The target is a protein of peptidase family A16 from Ancylostoma, possibly a single domain of it. Its binding site combines an extended N-terminal loop with a neighbouring patch made of two helices and the turn between them.

Target sequence: MSTKQPIRLPKFELPKFSGELECFPEFWDVFSAAVHDNNSVPDTLKFLHLKNCLQGDVELVIRGLSMTEDSYNNAINLLHQRYHRPNFTRNALVNKLKDIKPATESAQSQRNTFSMISAIMIQLDKLEDNSESTVVMQLIRDKFPEYTRTKLAKRQHKHGTVFKTSQLLAALDTIIEQQEAVNYFK

The starting binder is a three-helix miniprotein of 92 residues: SPDYSGLSVEEVIELLEEMLEYVQEQKEKMKEFVRKYGSELGKILLKHLKILEGKLKRAIRKTKRSGRADYQEFANLVIFYQILIGFVERLQ

Predicted complex (target, then binder):
């Protein structure tokens, strides 16, 4: 007589990795927290699961490794050697930021642009060398119309020091929200 | 990873015991599968079913004796269980 059906635990899903350099930090963060750093899971199973997470040409990086105890650590080394490229990943993310079309005067256009920028900045925060960059902050400012940039400059002057990236984003959110509120009552 | 700190100690013990029972069942099925087919992957999975069985038994005893749950260790065991059982079921 078989045991009752398997336990209904919340299903965890590990991210799949398809080889885009800018996606490797998030993939590795999730995989490492759940699997790599989990000392209860034997390395053989970590390796089997890692192979299951890899898609397309990424699997080729580790294809030649057999199922031995050392193969997992060798696989991790090969993956990091190939995909842990923080300088290239940062450059890819900065180029995505440069390619965002500047917002128009409308509050909705500005909100959409802000959302795209925020998503990129979340990814930049995951990099080891994600120090504050005047180039990145200027790229962000350049995406907004003169009214918003003027309001932003006034807030920075009142603040008394140069904004950090988080402060810049928070100020933009507030300035856009105020414009959204005006449009709501027109 | 899921946060289990909202579970009572009793709920943690119940889940550990349910996992143990299923692991023991799958261990016996995998013994027969390896005997019948000689599967090298099956031998690897069987080894780890035995390891997880031992870890679950120890976790149950430790939790019952202390009256407190180690939620990080529980989360780690759930992941081990889910990975292992997934491969065991796919092989069979």
């Amino acid at each position: 007589m078989s045991t009752k059906q398997p336990i209904r635990l919340p299903k965890f899903e590990l991210p799949k990795f398809s080889g885009e350099l800018e996606c490797f930090p998030e993939f590795w963060d999730v995989f490492s927290a759940a699997v790599h750093d989990n000392n209860s899971v034997p390395d053989t199973l970590k390796f089997l699961h890692l192979k299951n997470c890899l898609q397309g040409d990424v699997e080729l990086v580790i294809r030649g490794l057999s199922m031995t105890e050392d193969s997992y650590n060798n696989a991790i080394n090969l993956l990091h050697q190939r995909y842990h490229r923080p300088n290239f990943t940062r450059n890819a993310l900065v180029n995505k930021l440069k390619d965002i079309k500047p917002a128009t005067e409308s509050a909705q256009s500005q909100r959409n642009t802000f959302s795209m920028i925020s998503a990129i900045m979340i990814q930049l925060d995951k990099l080891e060398d994600n120090s504050e960059s005047t180039v990145v902050m200027q790229l962000i400012r350049d995406k907004f119309p003169e009214y918003t940039r003027t309001k932003l400059a006034k807030r920075q002057h009142k603040h008394g020091t140069v904004f950090k990236t988080s402060q810049l984003l928070a100020a933009l959110d507030t300035i856009i929200e105020q414009q959204e509120a005006v449009n709501y009552f027109k | 990873s899921p946060d289990y700190s909202g579970l009572s100690v009793e709920e943690v013990i119940e889940l550990l015991e349910e996992m143990l029972e299923y692991v023991q069942e799958q261990k016996e099925k995998m013994k027969e599968f390896v005997r019948k087919y000689g599967s090298e992957l099956g031998k690897i999975l069987l080894k780890h079913l035995k390891i997880l069985e031992g870890k679950l038994k120890r976790a149950i005893r430790k939790t019952k004796r202390s009256g407190r749950a180690d939620y990080q260790e529980f989360a780690n065991l759930v992941i081990f269980y889910q990975i292992l059982i997934g491969f065991v079921e796919r092989l069979q």

Nothing here is measured in a lab: the structures are predicted, and every effect is computed from them.

At the start, binder helix 1 lies along the target's N-terminal loop, around I7 and L9. Helix 2 meets target P42, T44, L45 and L48, and helix 3 spans both parts of the site. Each step changes the best design so far, called the current lead.

Step 1 makes Y4F/L15N/M19V and scores level with the starting design, which stays the lead. In the binder's opening loop, F4 keeps target P10 and adds L9. On helix 1, N15 and V19 only graze the loop that their larger predecessors lay against. Gains and losses in nonpolar contact may cancel.

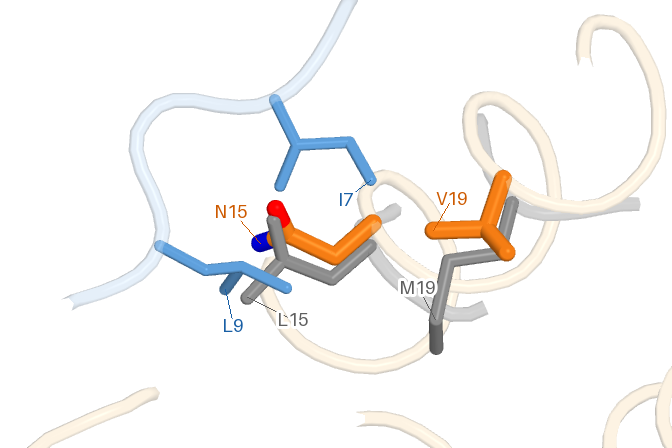
L15N and M19V beside target I7 and L9, with old side chains in gray, new ones in orange and target residues in blue. The close-ups each come from a single predicted structure, whose polar contacts are dashed; the description keeps to bonds found in a majority of the models.

Step 2, V78M/F80W, is predicted to diminish binding sharply. On helix 3, V78 rests on target L9, and F80 fits against target S40, V41, P42 and L45. The variant has no reliably predicted placement. Both replacements are larger, so crowding is plausible, though neither can be blamed alone.

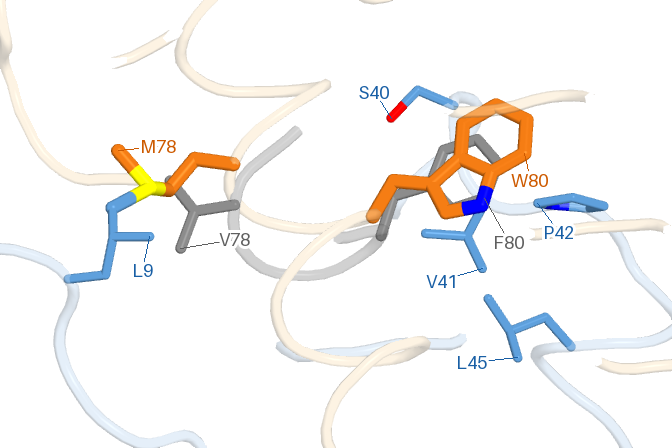
V78M and F80W with target L9, S40, V41, P42 and L45.

Step 3 brings I79A/L84G, which scores far below the current lead. Binder I79 covers target F12 and A34, and binder L84 meets target L45. With both cut back, no convincing complex forms in the prediction. The changes remove hydrophobic surface, and glycine may also loosen helix 3.

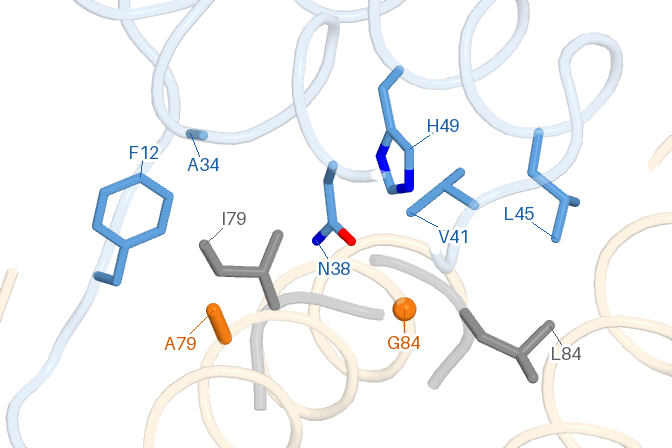
I79A and L84G among target F12, A34, N38, V41, L45 and H49.

In step 4, M19L/E40D/S66T is expected to help, and it becomes the current lead. Binder residue 19 trades target I7 for P6 while keeping L9. Binder L15 also reaches target P6, and binder Y4 and F74 gain target L9. Positions 40 and 66 on helix 2 make no lasting contact before or after, so leucine is the likeliest contributor, although it is not tested alone.

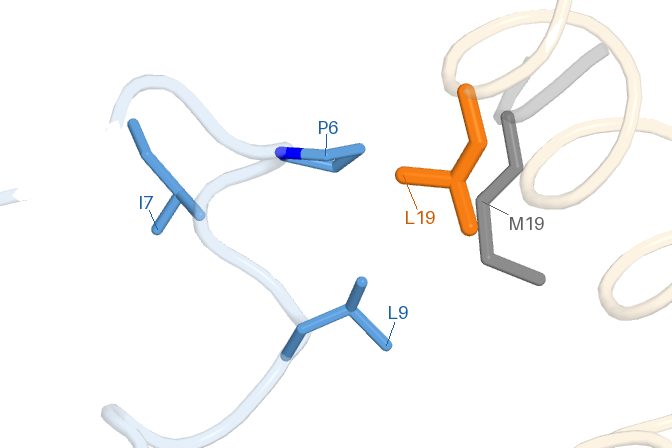
M19L beside target P6, I7 and L9.

Step 5, L15I/G86M, is predicted to boost binding, and both changes carry forward. Binder I15 keeps target R8 and L9 but releases P6, and binder L19 loses target L9. On helix 3, G86 only skims target T3, whereas M86 lies against target M1. Replacing glycine may add surface and steady the helix, but the two changes cannot be separated.

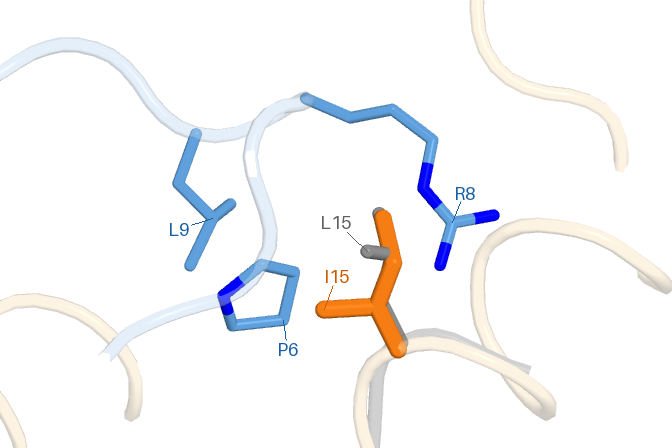
L15I with target P6, R8 and L9.

Step 6 makes K50E/N76D and scores below the current lead. Binder D76 keeps the packing and backbone hydrogen bond that asparagine makes with target N38, and position 50 on helix 2 has no stable contact either way. The contacts do not explain the drop, though the added negative charge could matter.

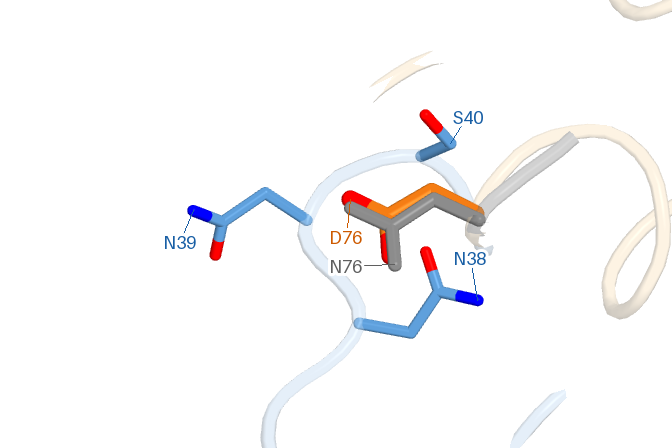
N76D next to target N38, N39 and S40.

In step 7, E14I/F80A/I85N is expected to hurt. Binder E14 and E18, both on helix 1, lose their salt bridges to target R8. Binder A80 retains only target S40 from the patch that the ring covers, and binder N85 gives up isoleucine's contact with target T3. Any of these losses could outweigh the new contacts that appear elsewhere.

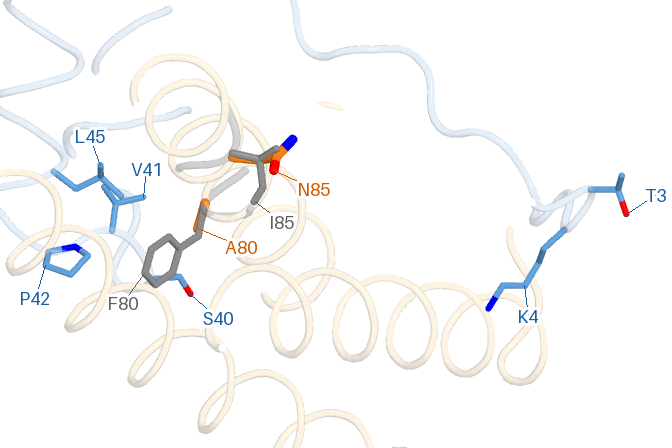
F80A and I85N with target T3, K4, S40, V41, P42 and L45.

Step 8, Y22D/F80M/L84I, scores far below the current lead. In the lead, Y22 on helix 1 leans on target K4, while binder F80 and L84 share target L45. The variant cannot be placed with confidence. Losing two aromatic rings and altering the branching at 84 may spoil the fit.

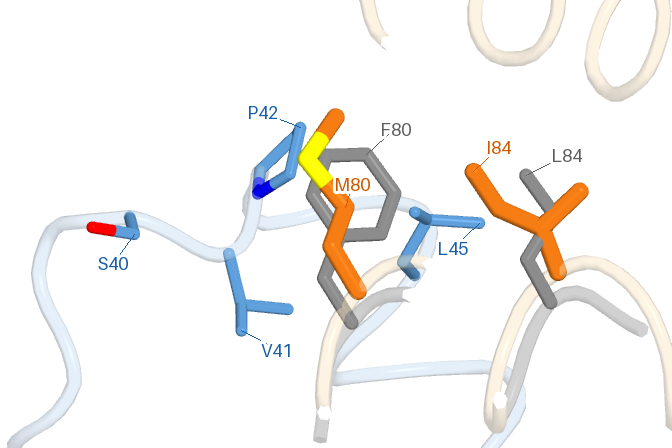
F80M and L84I against target S40, V41, P42 and L45.

Step 9 is the single change E14R, predicted to diminish binding greatly. The salt bridge from this position to target R8 disappears, binder I15 leaves target R8 and L9, and binder Y4 also loses target L9. A positive charge facing another arginine probably displaces this part of the target loop, so the cost spreads beyond the original pair.

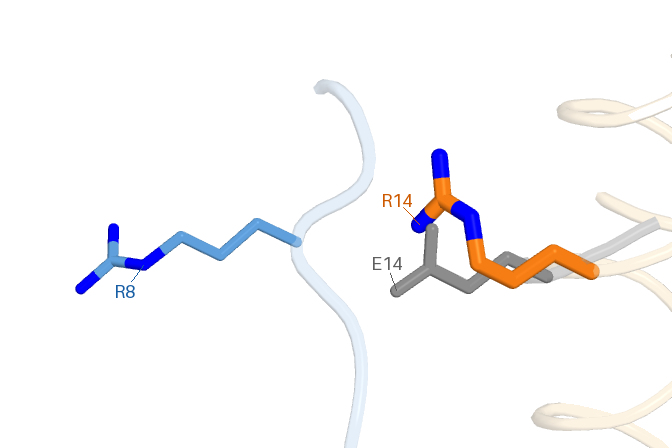
E14R near target R8.

Step 10 tries I79Y, which is expected to hurt badly. Binder I79 sits against target A34 in the current lead, and with tyrosine there is no dependable binding arrangement. The long, polar-tipped ring is probably too large for the space beside that target helix.

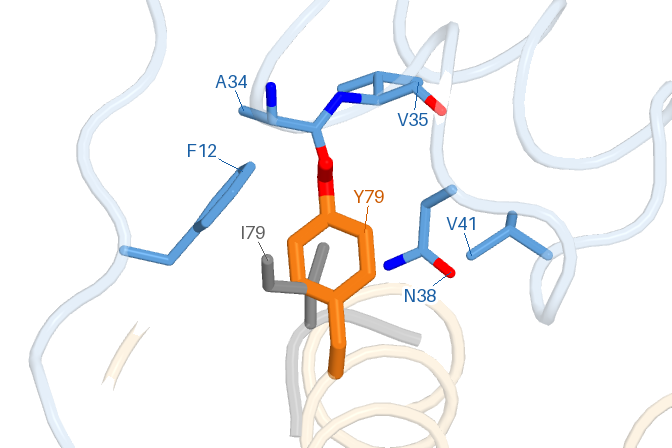
I79Y among target F12, A34, V35, N38 and V41.

With L41K/L77I, step 11 scores far below the current lead. On helix 2, L41 presses against target L48, which lysine hardly reaches. On helix 3, position 77 loses only a faint contact with target S40. Putting a charge into a leucine pairing seems the likelier cause, though I77 could also disturb the binder's own packing.

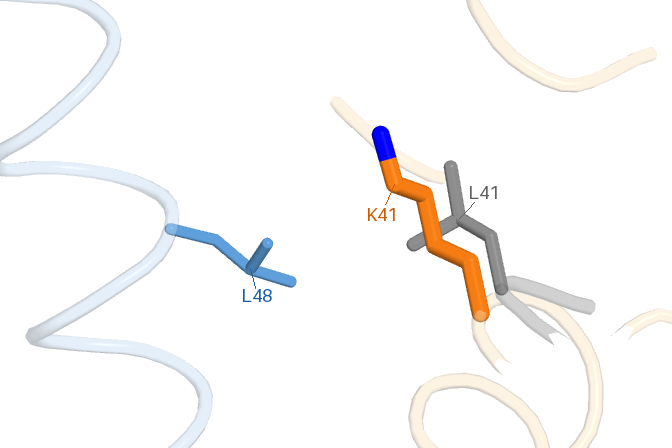
L41K beside target L48.

Step 12, E18D/F87V, is predicted to diminish binding steeply. Binder D18 keeps target P6 but, being shorter than glutamate, no longer bridges to target R8. On helix 3, F87 spans target L48, H49 and N52, whereas valine reaches only L48. Binder N76 also loses its hydrogen bond to target N38. Charge and hydrophobic character are preserved, which suggests that reach matters.

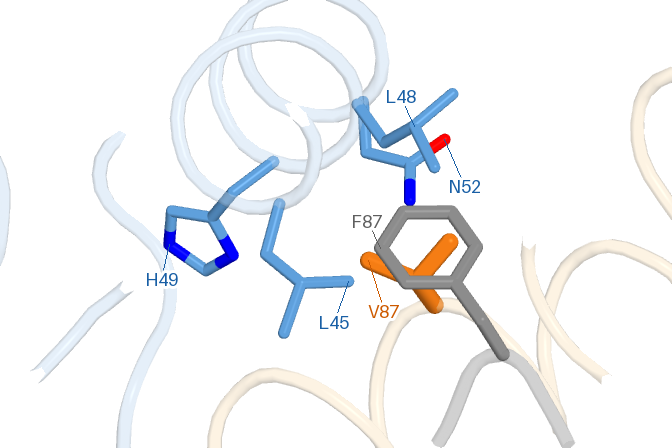
F87V with target L45, L48, H49 and N52.

In step 13, I44Y/I83V is expected to hurt severely. In the lead, I44 on helix 2 touches target M67, and I83 on helix 3 nestles among target F12, L45 and H49. The variant's position on the target is uncertain. Excess bulk at 44, a gap at 83, or both could be responsible.

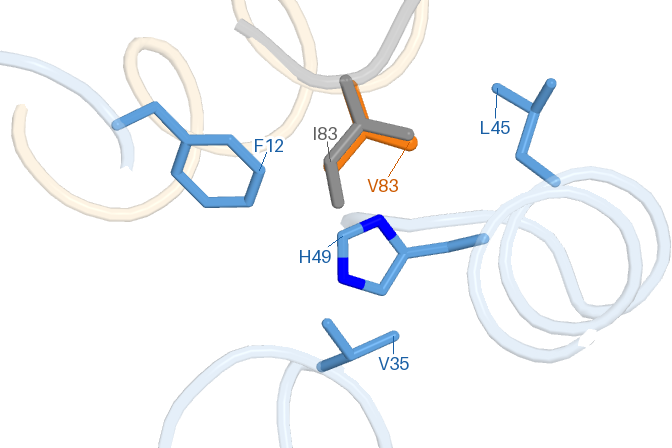
I83V among target F12, V35, L45 and H49.

Step 14 makes H48N, scores above the current lead and replaces it. On helix 2, histidine lies against target P42 and L45, whereas asparagine hydrogen bonds to target T44. Binder I51 now meets target P42, and binder F87 gains target L45. The small amide appears to suit the threonine while leaving the nonpolar surface to hydrophobic neighbours.

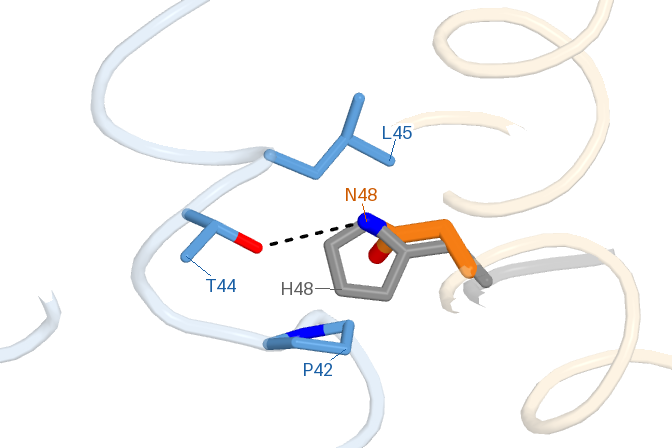
H48N with target P42, T44 and L45.

Step 15, E18L/Y22G/F87W, is predicted to diminish binding heavily. Binder residue 18 loses target P6 and the salt bridge to R8, and binder G22 no longer reaches target K4. Binder W87 hydrogen bonds to target H49 and keeps L48 and N52, but leaves L45. The helix 1 losses could account for the result, so tryptophan's own effect is unknown.

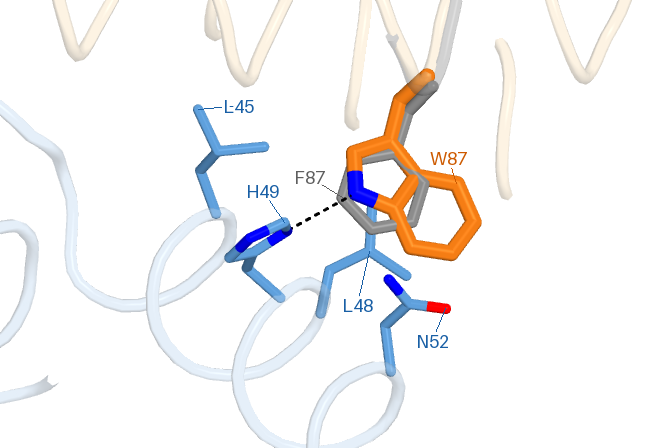
F87W beside target L45, L48, H49 and N52.

In step 16, L19Y/F87Y is expected to make little difference, and the current lead stays. Binder Y87 keeps all of phenylalanine's packing and adds hydrogen bonds to target H49 and N52. Binder Y19 leaves target P6 and merely brushes L9, while binder P2 and Y4 lose target P10. The changes may offset each other, or each may be nearly neutral.

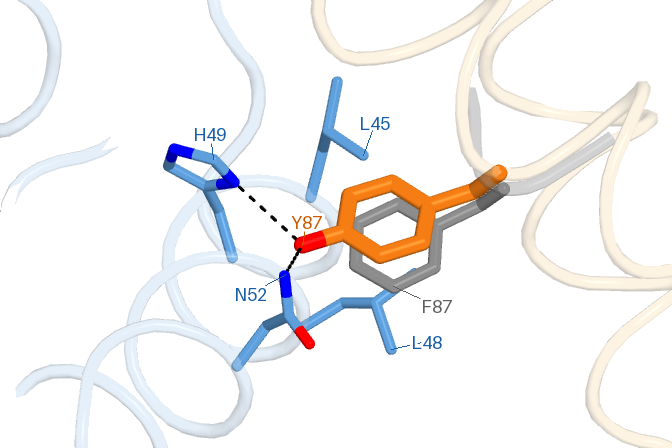
F87Y beside target L45, L48, H49 and N52.

The best design overall comes from step 14, carries L15I/M19L/E40D/H48N/S66T/G86M and scores far above the start.

Final sequence: SPDYSGLSVEEVIEILEELLEYVQEQKEKMKEFVRKYGSDLGKILLKNLKILEGKLKRAIRKTKRTGRADYQEFANLVIFYQILIMFVERLQ

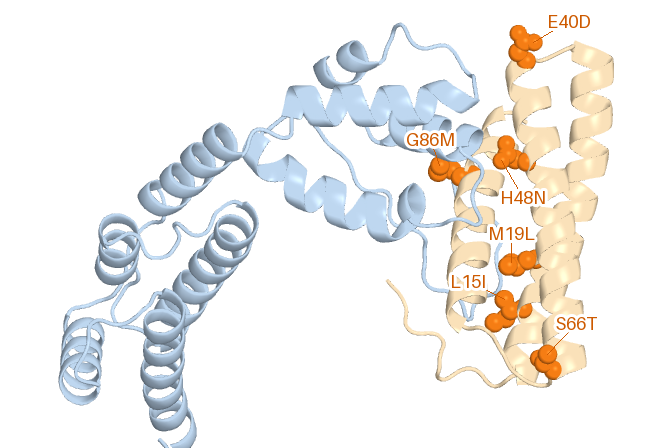
The whole final complex, with the target in pale blue, the binder in pale orange and side chains that differ from the start as orange spheres.

Against this target, the predictions favor a closely fitted hydrophobic face on binder helix 3: V78, I79, F80, I83, L84 and F87, covering target L9, F12, A34 and the surface from S40 to N52. Position 79 prefers isoleucine to tyrosine. The evidence elsewhere on this face comes from combined changes, and points to keeping phenylalanine at 80, the existing aliphatic shapes at 78, 83 and 84, and a ring at 87, where tyrosine appears tolerable.

On binder helix 2, the predictions favor asparagine at 48 to pair with target T44, and probably leucine at 41 against target L48. On helix 1, they favor glutamates at 14 and 18 for target R8, with I15, L19 and Y22 lining the target loop. They argue most directly against arginine at 14 and a bulky ring at 79, and more tentatively against a charge at 41, a shorter acid at 18, or shrinking the hydrophobic side chains of helix 3.